Nanobody substitutions against an ATP-cone domain

An arginine on one of the target's helices offers a binder a positive charge to pair with and a long side chain to lean against. The target is an ATP-cone domain-containing protein from the Microgenomates group, and the binder is a nanobody. Every structure and outcome here is a computed prediction, not a laboratory measurement.

Target sequence: MDLQVQKKDGTLQPFDRSKISAGVMRSGAGIEEAENVTGQVETWAQGAAQNGVVGATELRAKVLEVLKTVNPTAGTAFESYQKPVVEPVEPESQPQV

Starting nanobody: DVQLVESGGGLVQPGGSLRLSCAASGRTSSLIAMGWFRQAPGKEREFIGAIGLSSGSPYYAVSEKGRFTISRDNSKNTLYLQMNSLRPEDTAVYYCAAESIDSGDNGDFFFQYWGQGTLVTVSS

Predicted structure:
């Protein structure tokens, strides 16, 4: 794999399938679903990369998009594991997941 | 601002056992998961398994077939990997990794903190 992932601070990391799979499984998806998501995301990243580089934020958004399609429940859990989405000024009973 | 230090690697005979440790320090209250990865020479890095720090439930890549067990000492922010029935194919650098709740702030790619790795060699 020759893809690089660029973080917001400009540093580069190698594209790492194992990190994608691990993160997807943390959200409750099985290993086969995680490999499916990882494969789709890698194929997309190869097409989206510019000079072999894809942005880390864009990559994470794509992982979420694909995961929601493959396993909607895991996709929702994945979304919750990022920064909590707290609606300001709305003190309803919104459980943190 | 999280540091991970692996220990416990070394030379072990086939069929032997080894326990790796990973000590986390720094802003550990923000961590939501810790896990183990490995990379054999010339191979892609491979996910072994991880534990969610809130749930306490470990999960594993299927290829390990129950030979490896992940556990954690909450009071010491220490992650363990117990490896049994070791085979020459398990020879690799083993990495501890962690994800914080704010991993997306730098556009990070899930597990944002990594140790430097500990070498495990399974050989006669």
């Amino acid at each position: 794999m020759d893809l690089q992932v660029q973080k917001k601070d400009g540093t580069l990391q190698p594209f790492d399938r194992s990190k994608i799979s691990a993160g997807v499984m943390r959200s409750g998806a099985g290993i086969e679903e995680a490999e499916n998501v990882t494969g789709q995301v890698e194929t997309w990243a190869q097409g989206a990369a510019q000079n072999g580089v894809v942005g880390a934020t864009e990559l994470r958004a794509k992982v979420l998009e694909v995961l929601k399609t493959v396993n909607p429940t895991a996709g929702t859990a994945f979304e919750s594991y990022q920064k909590p989405v707290v609606e300001p000024v709305e003190p309803e009973s919104q459980p943190q997941v | 601002d999280v540091q991970l230090v692996e220990s416990g690697g070394g030379l072990v005979q086939p069929g032997g056992s080894l326990r790796l440790s990973c000590a986390a320090s720094g802003r550990t209250s923000s961590l939501i998961a810790m896990g183990w990865f490995r990379q054999a020479p010339g191979k892609e890095r491979e996910f072994i398994g991880a534990i969610g720090l809130s749930s306490g439930s470990p999960y594993y890549a299927v290829s390990e077939k129950g030979r490896f067990t992940i556990s954690r000492d909450n009071s010491k922010n220490t992650l363990y990997l117990q490896m049994n029935s070791l085979r020459p194919e398990d020879t690799a650098v083993y990495y501890c990794a962690a994800e914080s709740i704010d991993s997306g702030d730098n556009g990070d790619f899930f597990f944002q903190y990594w140790g430097q790795g500990t070498l495990v060699t399974v050989s006669s």

Numbering runs sequentially along each chain, without an antibody scheme. At the start, binder Y59 and E99 meet that arginine, target R26. Framework residues F37, F47 and W114 lie along the same helix, while the binder's CDR3 loop sets F109, F110 and F111 against largely nonpolar target residues. Each round alters the running best, initially this design, and only improvements carry forward.

Round 1 makes Y59->V and E99->W, with which affinity will probably decrease. Y59 in CDR2 rests on target M25 and R26, and E99 in CDR3 forms a salt bridge with R26. The variant cannot be placed reliably. Losing either the ring or the charge could be responsible.

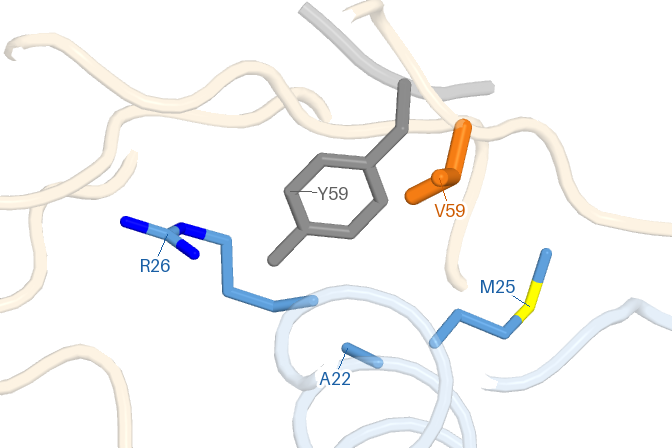
Y59->V near target A22, M25 and R26, with the old side chain gray, the new one orange and target residues blue. Only one of the repeated predictions is pictured each time, with dashes for its possible hydrogen bonds; the discussion ignores those that don't recur across predictions.

In round 2, predicted binding with D102->T and F109->I surpasses that of the running best. Binder D102 only grazes target K83, and threonine finds no lasting partner. F109 contacts target I20 and L59, whereas isoleucine contacts L59 and R60, and a backbone hydrogen bond to target K19 passes from binder F111 to F110. The smaller side chain may reseat CDR3, but neither substitution is tested alone. Both carry forward.

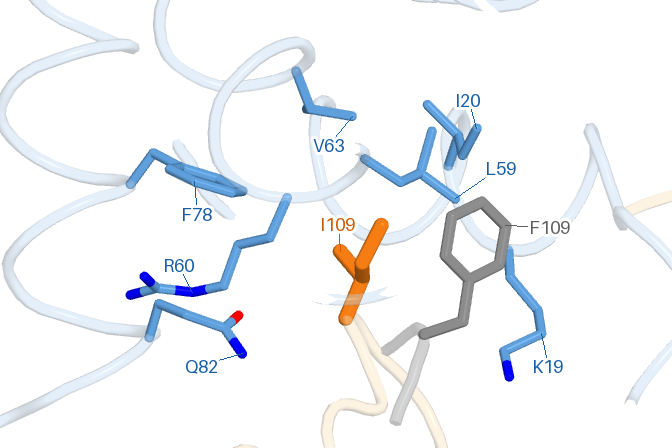
F109->I among target K19, I20, L59 and R60.

In round 3, the computed change in binding for D105->E is essentially none. This CDR3 position goes from brushing target K8 to making a backbone hydrogen bond with it, apparently too little to matter here.

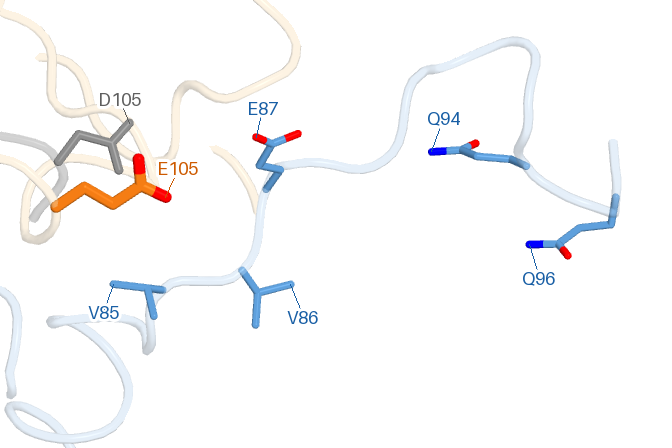
D105->E with target V85, V86 and E87.

Round 4 makes I32->W and F111->E, with which affinity will probably fall sharply. I32 in CDR1 leans on target R26, and binder F111 covers target A22. No dependable pose remains. Tryptophan may crowd the arginine, and glutamate would put a charge against alanine's methyl group, but the effects cannot be separated.

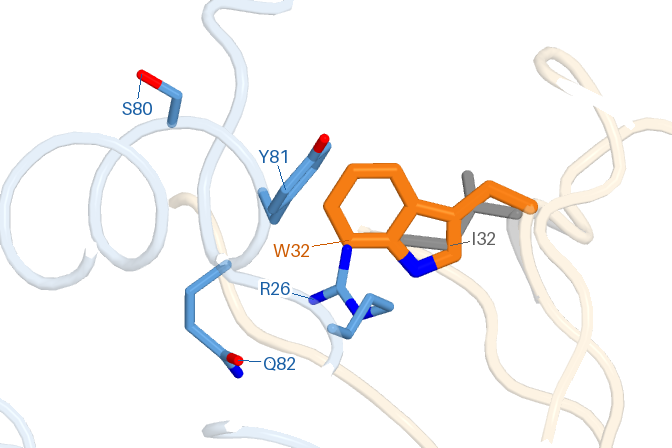
I32->W laid onto the earlier design's pose, near target R26 and Y81.

In round 5, modelled binding by the F110->L variant trails that of the running best. Leucine keeps the ring's target neighbours, I20, G23 and F78. The backbone bond to target K19 returns to binder F111, and binder V62 gains contact with target I31. A broad ring probably fills the space over G23, which has no side chain, better than leucine does.

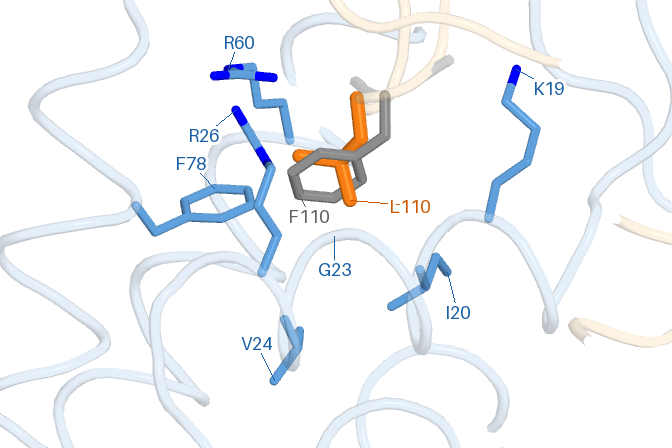
F110->L among target I20, G23 and F78.

In round 6, the predicted change in binding for F111->K is a large decrease. With the ring over target A22 gone, the nanobody has no convincing placement. This substitution stands alone, so it isolates position 111 and suggests, consistent with round 4, that this spot needs nonpolar cover.

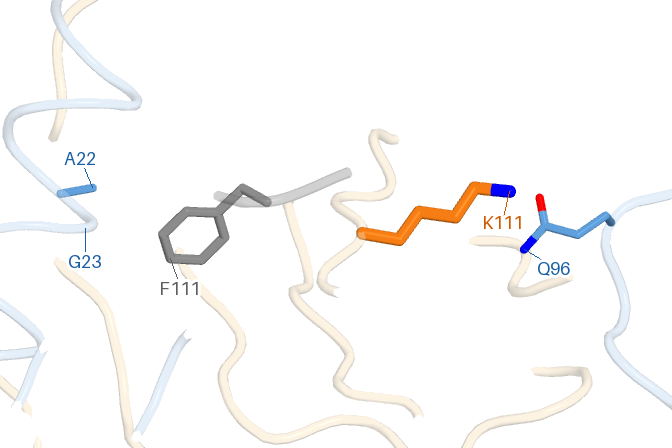
F111->K laid onto the earlier design's pose, near target A22 and G23.

Round 7 makes I101->F, with which affinity will probably stay put. Binder I101 has no persistent contact in the running best, and phenylalanine merely skims target Y81, although binder E99 now also rests against target R26. Added hydrophobic bulk presumably earns little unless it is buried.

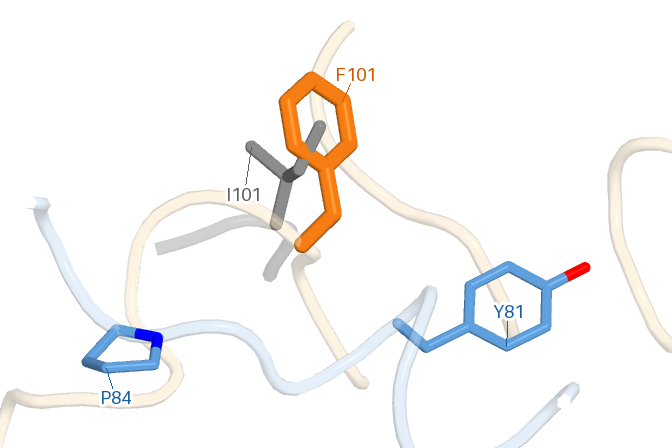
I101->F beside target Y81 and P84.

In round 8, predicted binding with I101->V and F110->D falls far behind that of the running best. Binder I101 has no regular contact to lose, while F110 sits against target I20, G23 and F78. The variant finds no reliable pose. Burying a carboxylate in that nonpolar patch is the likelier cause, though the pairing prevents proof.

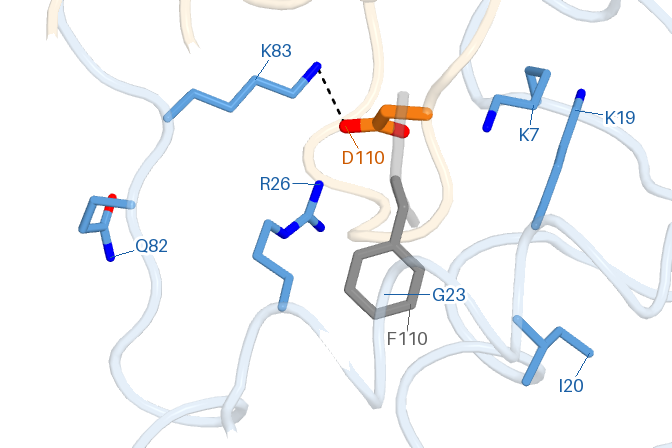
F110->D with target K19, I20, G23 and R26.

In round 9, the expected change in binding for S103->G with D105->E is negligible. Binder S103 gives up a hydrogen bond to target Q82, position 105 loses its faint touch on target K8, and neither new residue holds a contact. The serine's bond may be worth little because water can replace it.

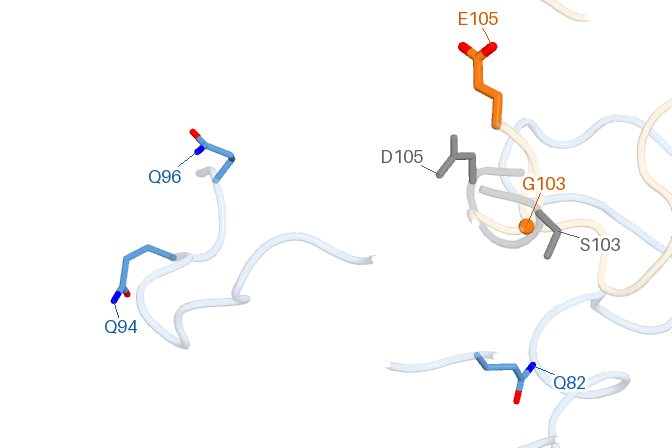
S103->G and D105->E with target Q82, Q94 and Q96.

Round 10 makes I109->Q, with which affinity will probably hold level. Isoleucine nestles against target L59 and R60, whereas glutamine just reaches R60, and binder F110 loses its backbone bond to target K19. The contacts do not explain why these losses cost so little.

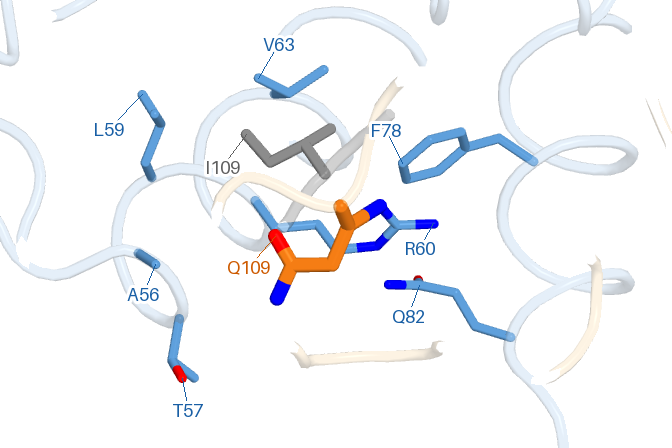
I109->Q near target A56, L59 and R60.

In round 11, computed binding by the S103->G variant resembles that of the running best. A hydrogen bond to target Q82 gives way to a glancing contact with target R60. As in round 9, the serine hydroxyl appears dispensable.

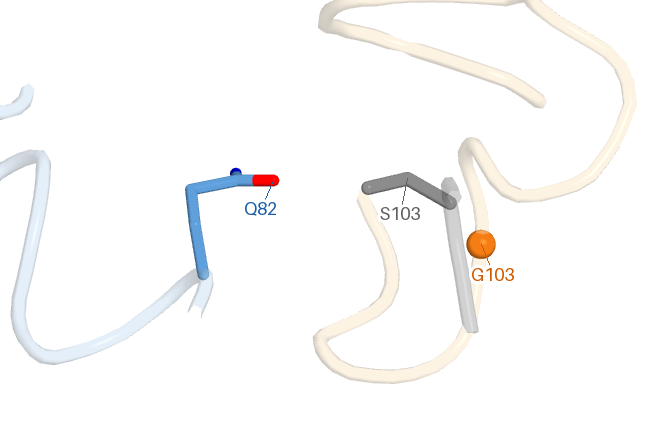
S103->G beside target Q82.

In round 12, the predicted change in binding for Y59->R with D108->P is a decrease. Binder Y59 lies on target M25 and R26 and hydrogen-bonds to the A22 backbone, while binder D108 forms a salt bridge with target K7. The variant's placement is uncertain. Arginine may repel R26, and proline both removes a charge and restricts the loop, so either could hurt.

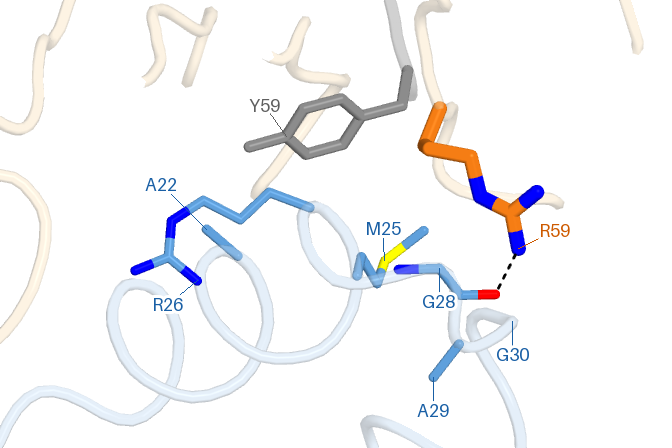
Y59->R near target A22, M25 and R26.

Round 13 makes G52->R, with which affinity will probably increase. Glycine at this CDR2 position has no stable contact, but arginine hydrogen-bonds to the backbone of target M25 and R26. The pose shifts, binder E99 settles against R26, and binder F110 loses its bond to target K19. Carbonyls near a helix end often have spare bonding capacity, which may suit a long, positively charged donor. R52 carries forward.

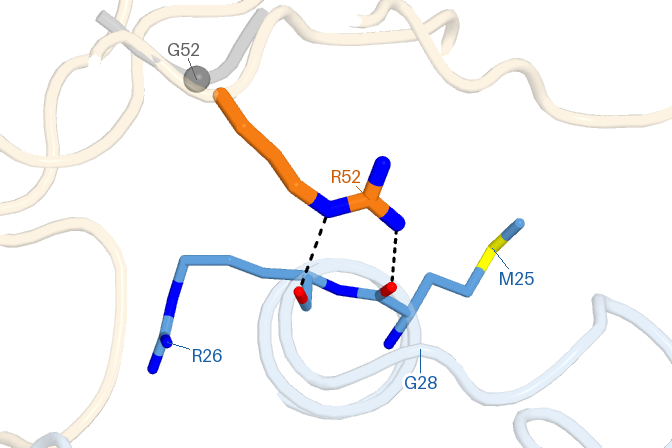
G52->R with target M25, R26 and G28.

In round 14, modelled binding by the R52->Y variant falls short of the running best. Tyrosine also bonds to the backbone of target M25 and R26 and adds packing on R26, while binder F110 regains its bond to target K19. These contacts do not account for the decline. Perhaps a charged donor suits those carbonyls better than a neutral hydroxyl.

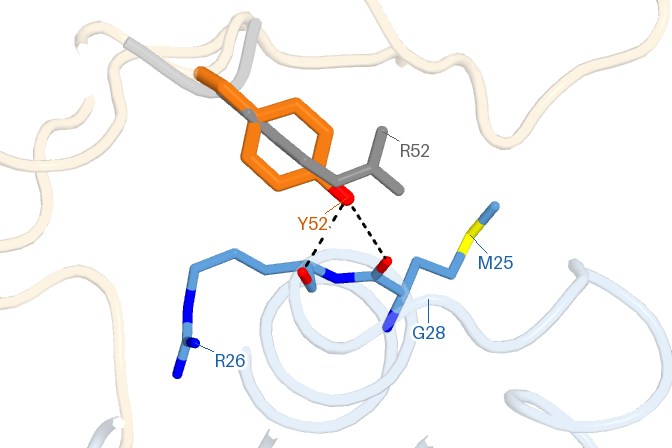
R52->Y with target M25, R26 and G28.

In round 15, the computed change in binding for Y59->M with N106->Y is a decrease. Methionine keeps the contacts with target M25 and R26. Binder N106 touches target K7 and hydrogen-bonds to K8 and D9, and tyrosine does none of this. The pose shifts, parting binder I32 from target R26 and breaking the bonds from binder D105 and D108 to target K8 and K7. The bulkier residue at 106 may dislodge CDR3, though it is not tested alone.

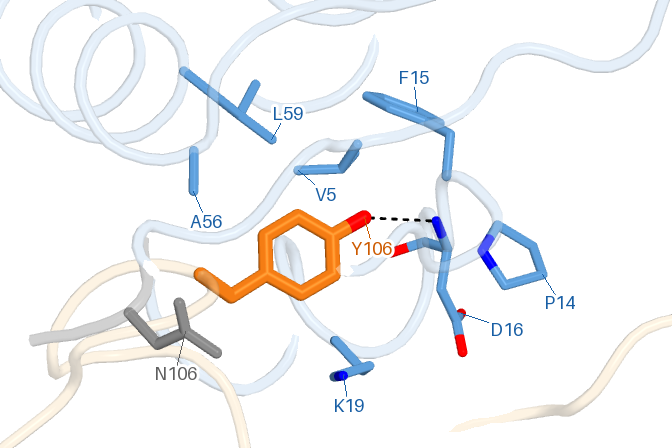
N106->Y, with the old binder laid onto the new pose, near target V5, P14, F15 and D16.

Round 16 makes D105->E, with which affinity will probably rise. Both acids make a backbone hydrogen bond to target K8, so the contacts leave the gain unexplained. The same substitution is neutral in round 3, before R52 and its shift in pose, which suggests that its value depends on context. E105 carries forward.

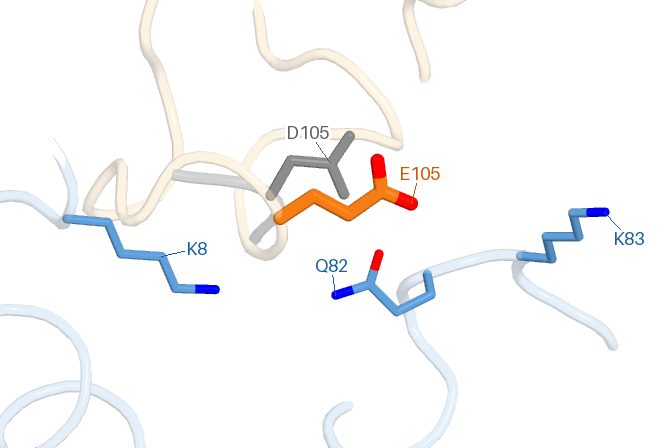
D105->E near target K8, Q82 and K83.

In round 17, predicted binding with S103->L and D108->A lags behind that of the running best. Position 103 loses only a light touch on target R60. Binder D108 gives up a salt bridge with target K7 and a backbone bond to R60, leaving alanine to graze target K7 and Q13. The missing acid is the more plausible cause.

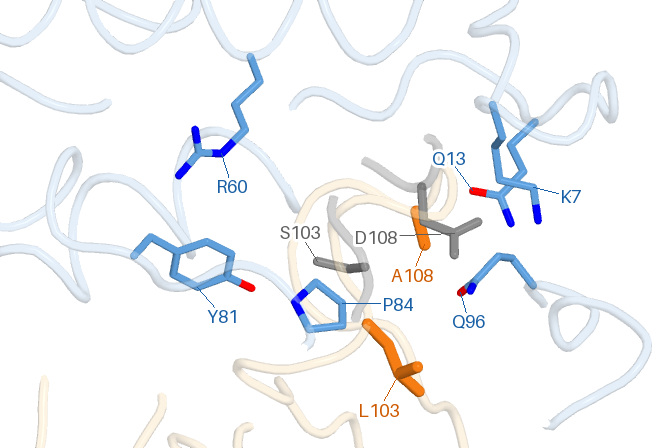
S103->L and D108->A with target K7, Q13 and R60.

In round 18, the expected change in binding for I32->P with G107->Y is a large decrease. Proline keeps little of isoleucine's contact with target R26, and tyrosine, like the glycine it replaces, only brushes the target. In the shifted pose, binder F110 leaves target I20, and binder R52 loses its bond to target M25 and approaches the like charge of R26. Adding proline or removing glycine could each distort a loop.

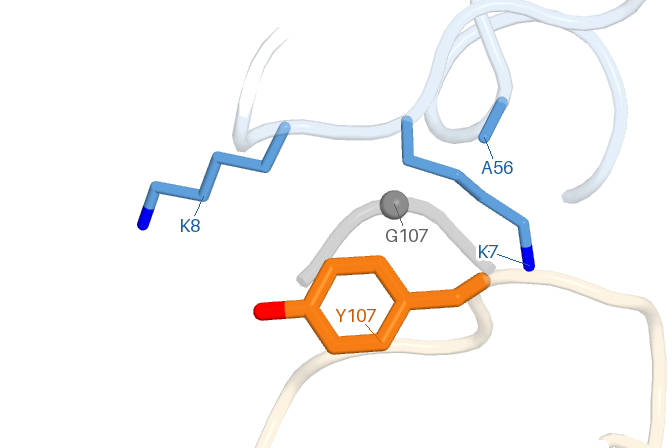
G107->Y near target K7, K8 and A56.

The best design overall comes from round 16 and carries G52->R, D102->T, D105->E and F109->I. It is predicted to bind far better than the start, with moderate confidence in the modelled interface.

Its sequence: DVQLVESGGGLVQPGGSLRLSCAASGRTSSLIAMGWFRQAPGKEREFIGAIRLSSGSPYYAVSEKGRFTISRDNSKNTLYLQMNSLRPEDTAVYYCAAESITSGENGDIFFQYWGQGTLVTVSS

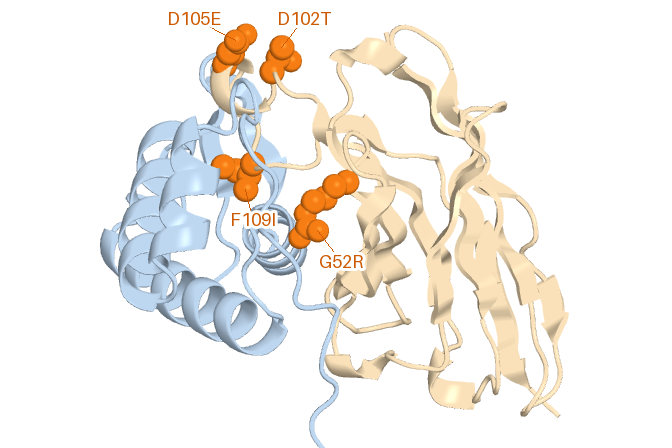
The whole final complex, with the target pale blue, the binder pale orange and side chains that differ from the start as orange spheres.

The predictions favor a binder that covers the target helix with nonpolar rings: F110 against target I20, G23, V63 and F78, and F111 over target A22, with framework F37, F47 and W114 alongside. Around target M25 and R26, they favor arginine at binder position 52 and, on the evidence of paired substitutions, keeping I32, Y59 and E99. Near target K7 and K8, they favor glutamate at 105 once R52 is present and, less certainly, an acid at 108 with compact residues at 106 and 107. Binder positions 101, 103 and 109 tolerate some variety. The things to avoid are a charge at 110 or 111, a smaller aliphatic side chain at 110, and probably prolines or bulky additions that bend the loops away from these contacts.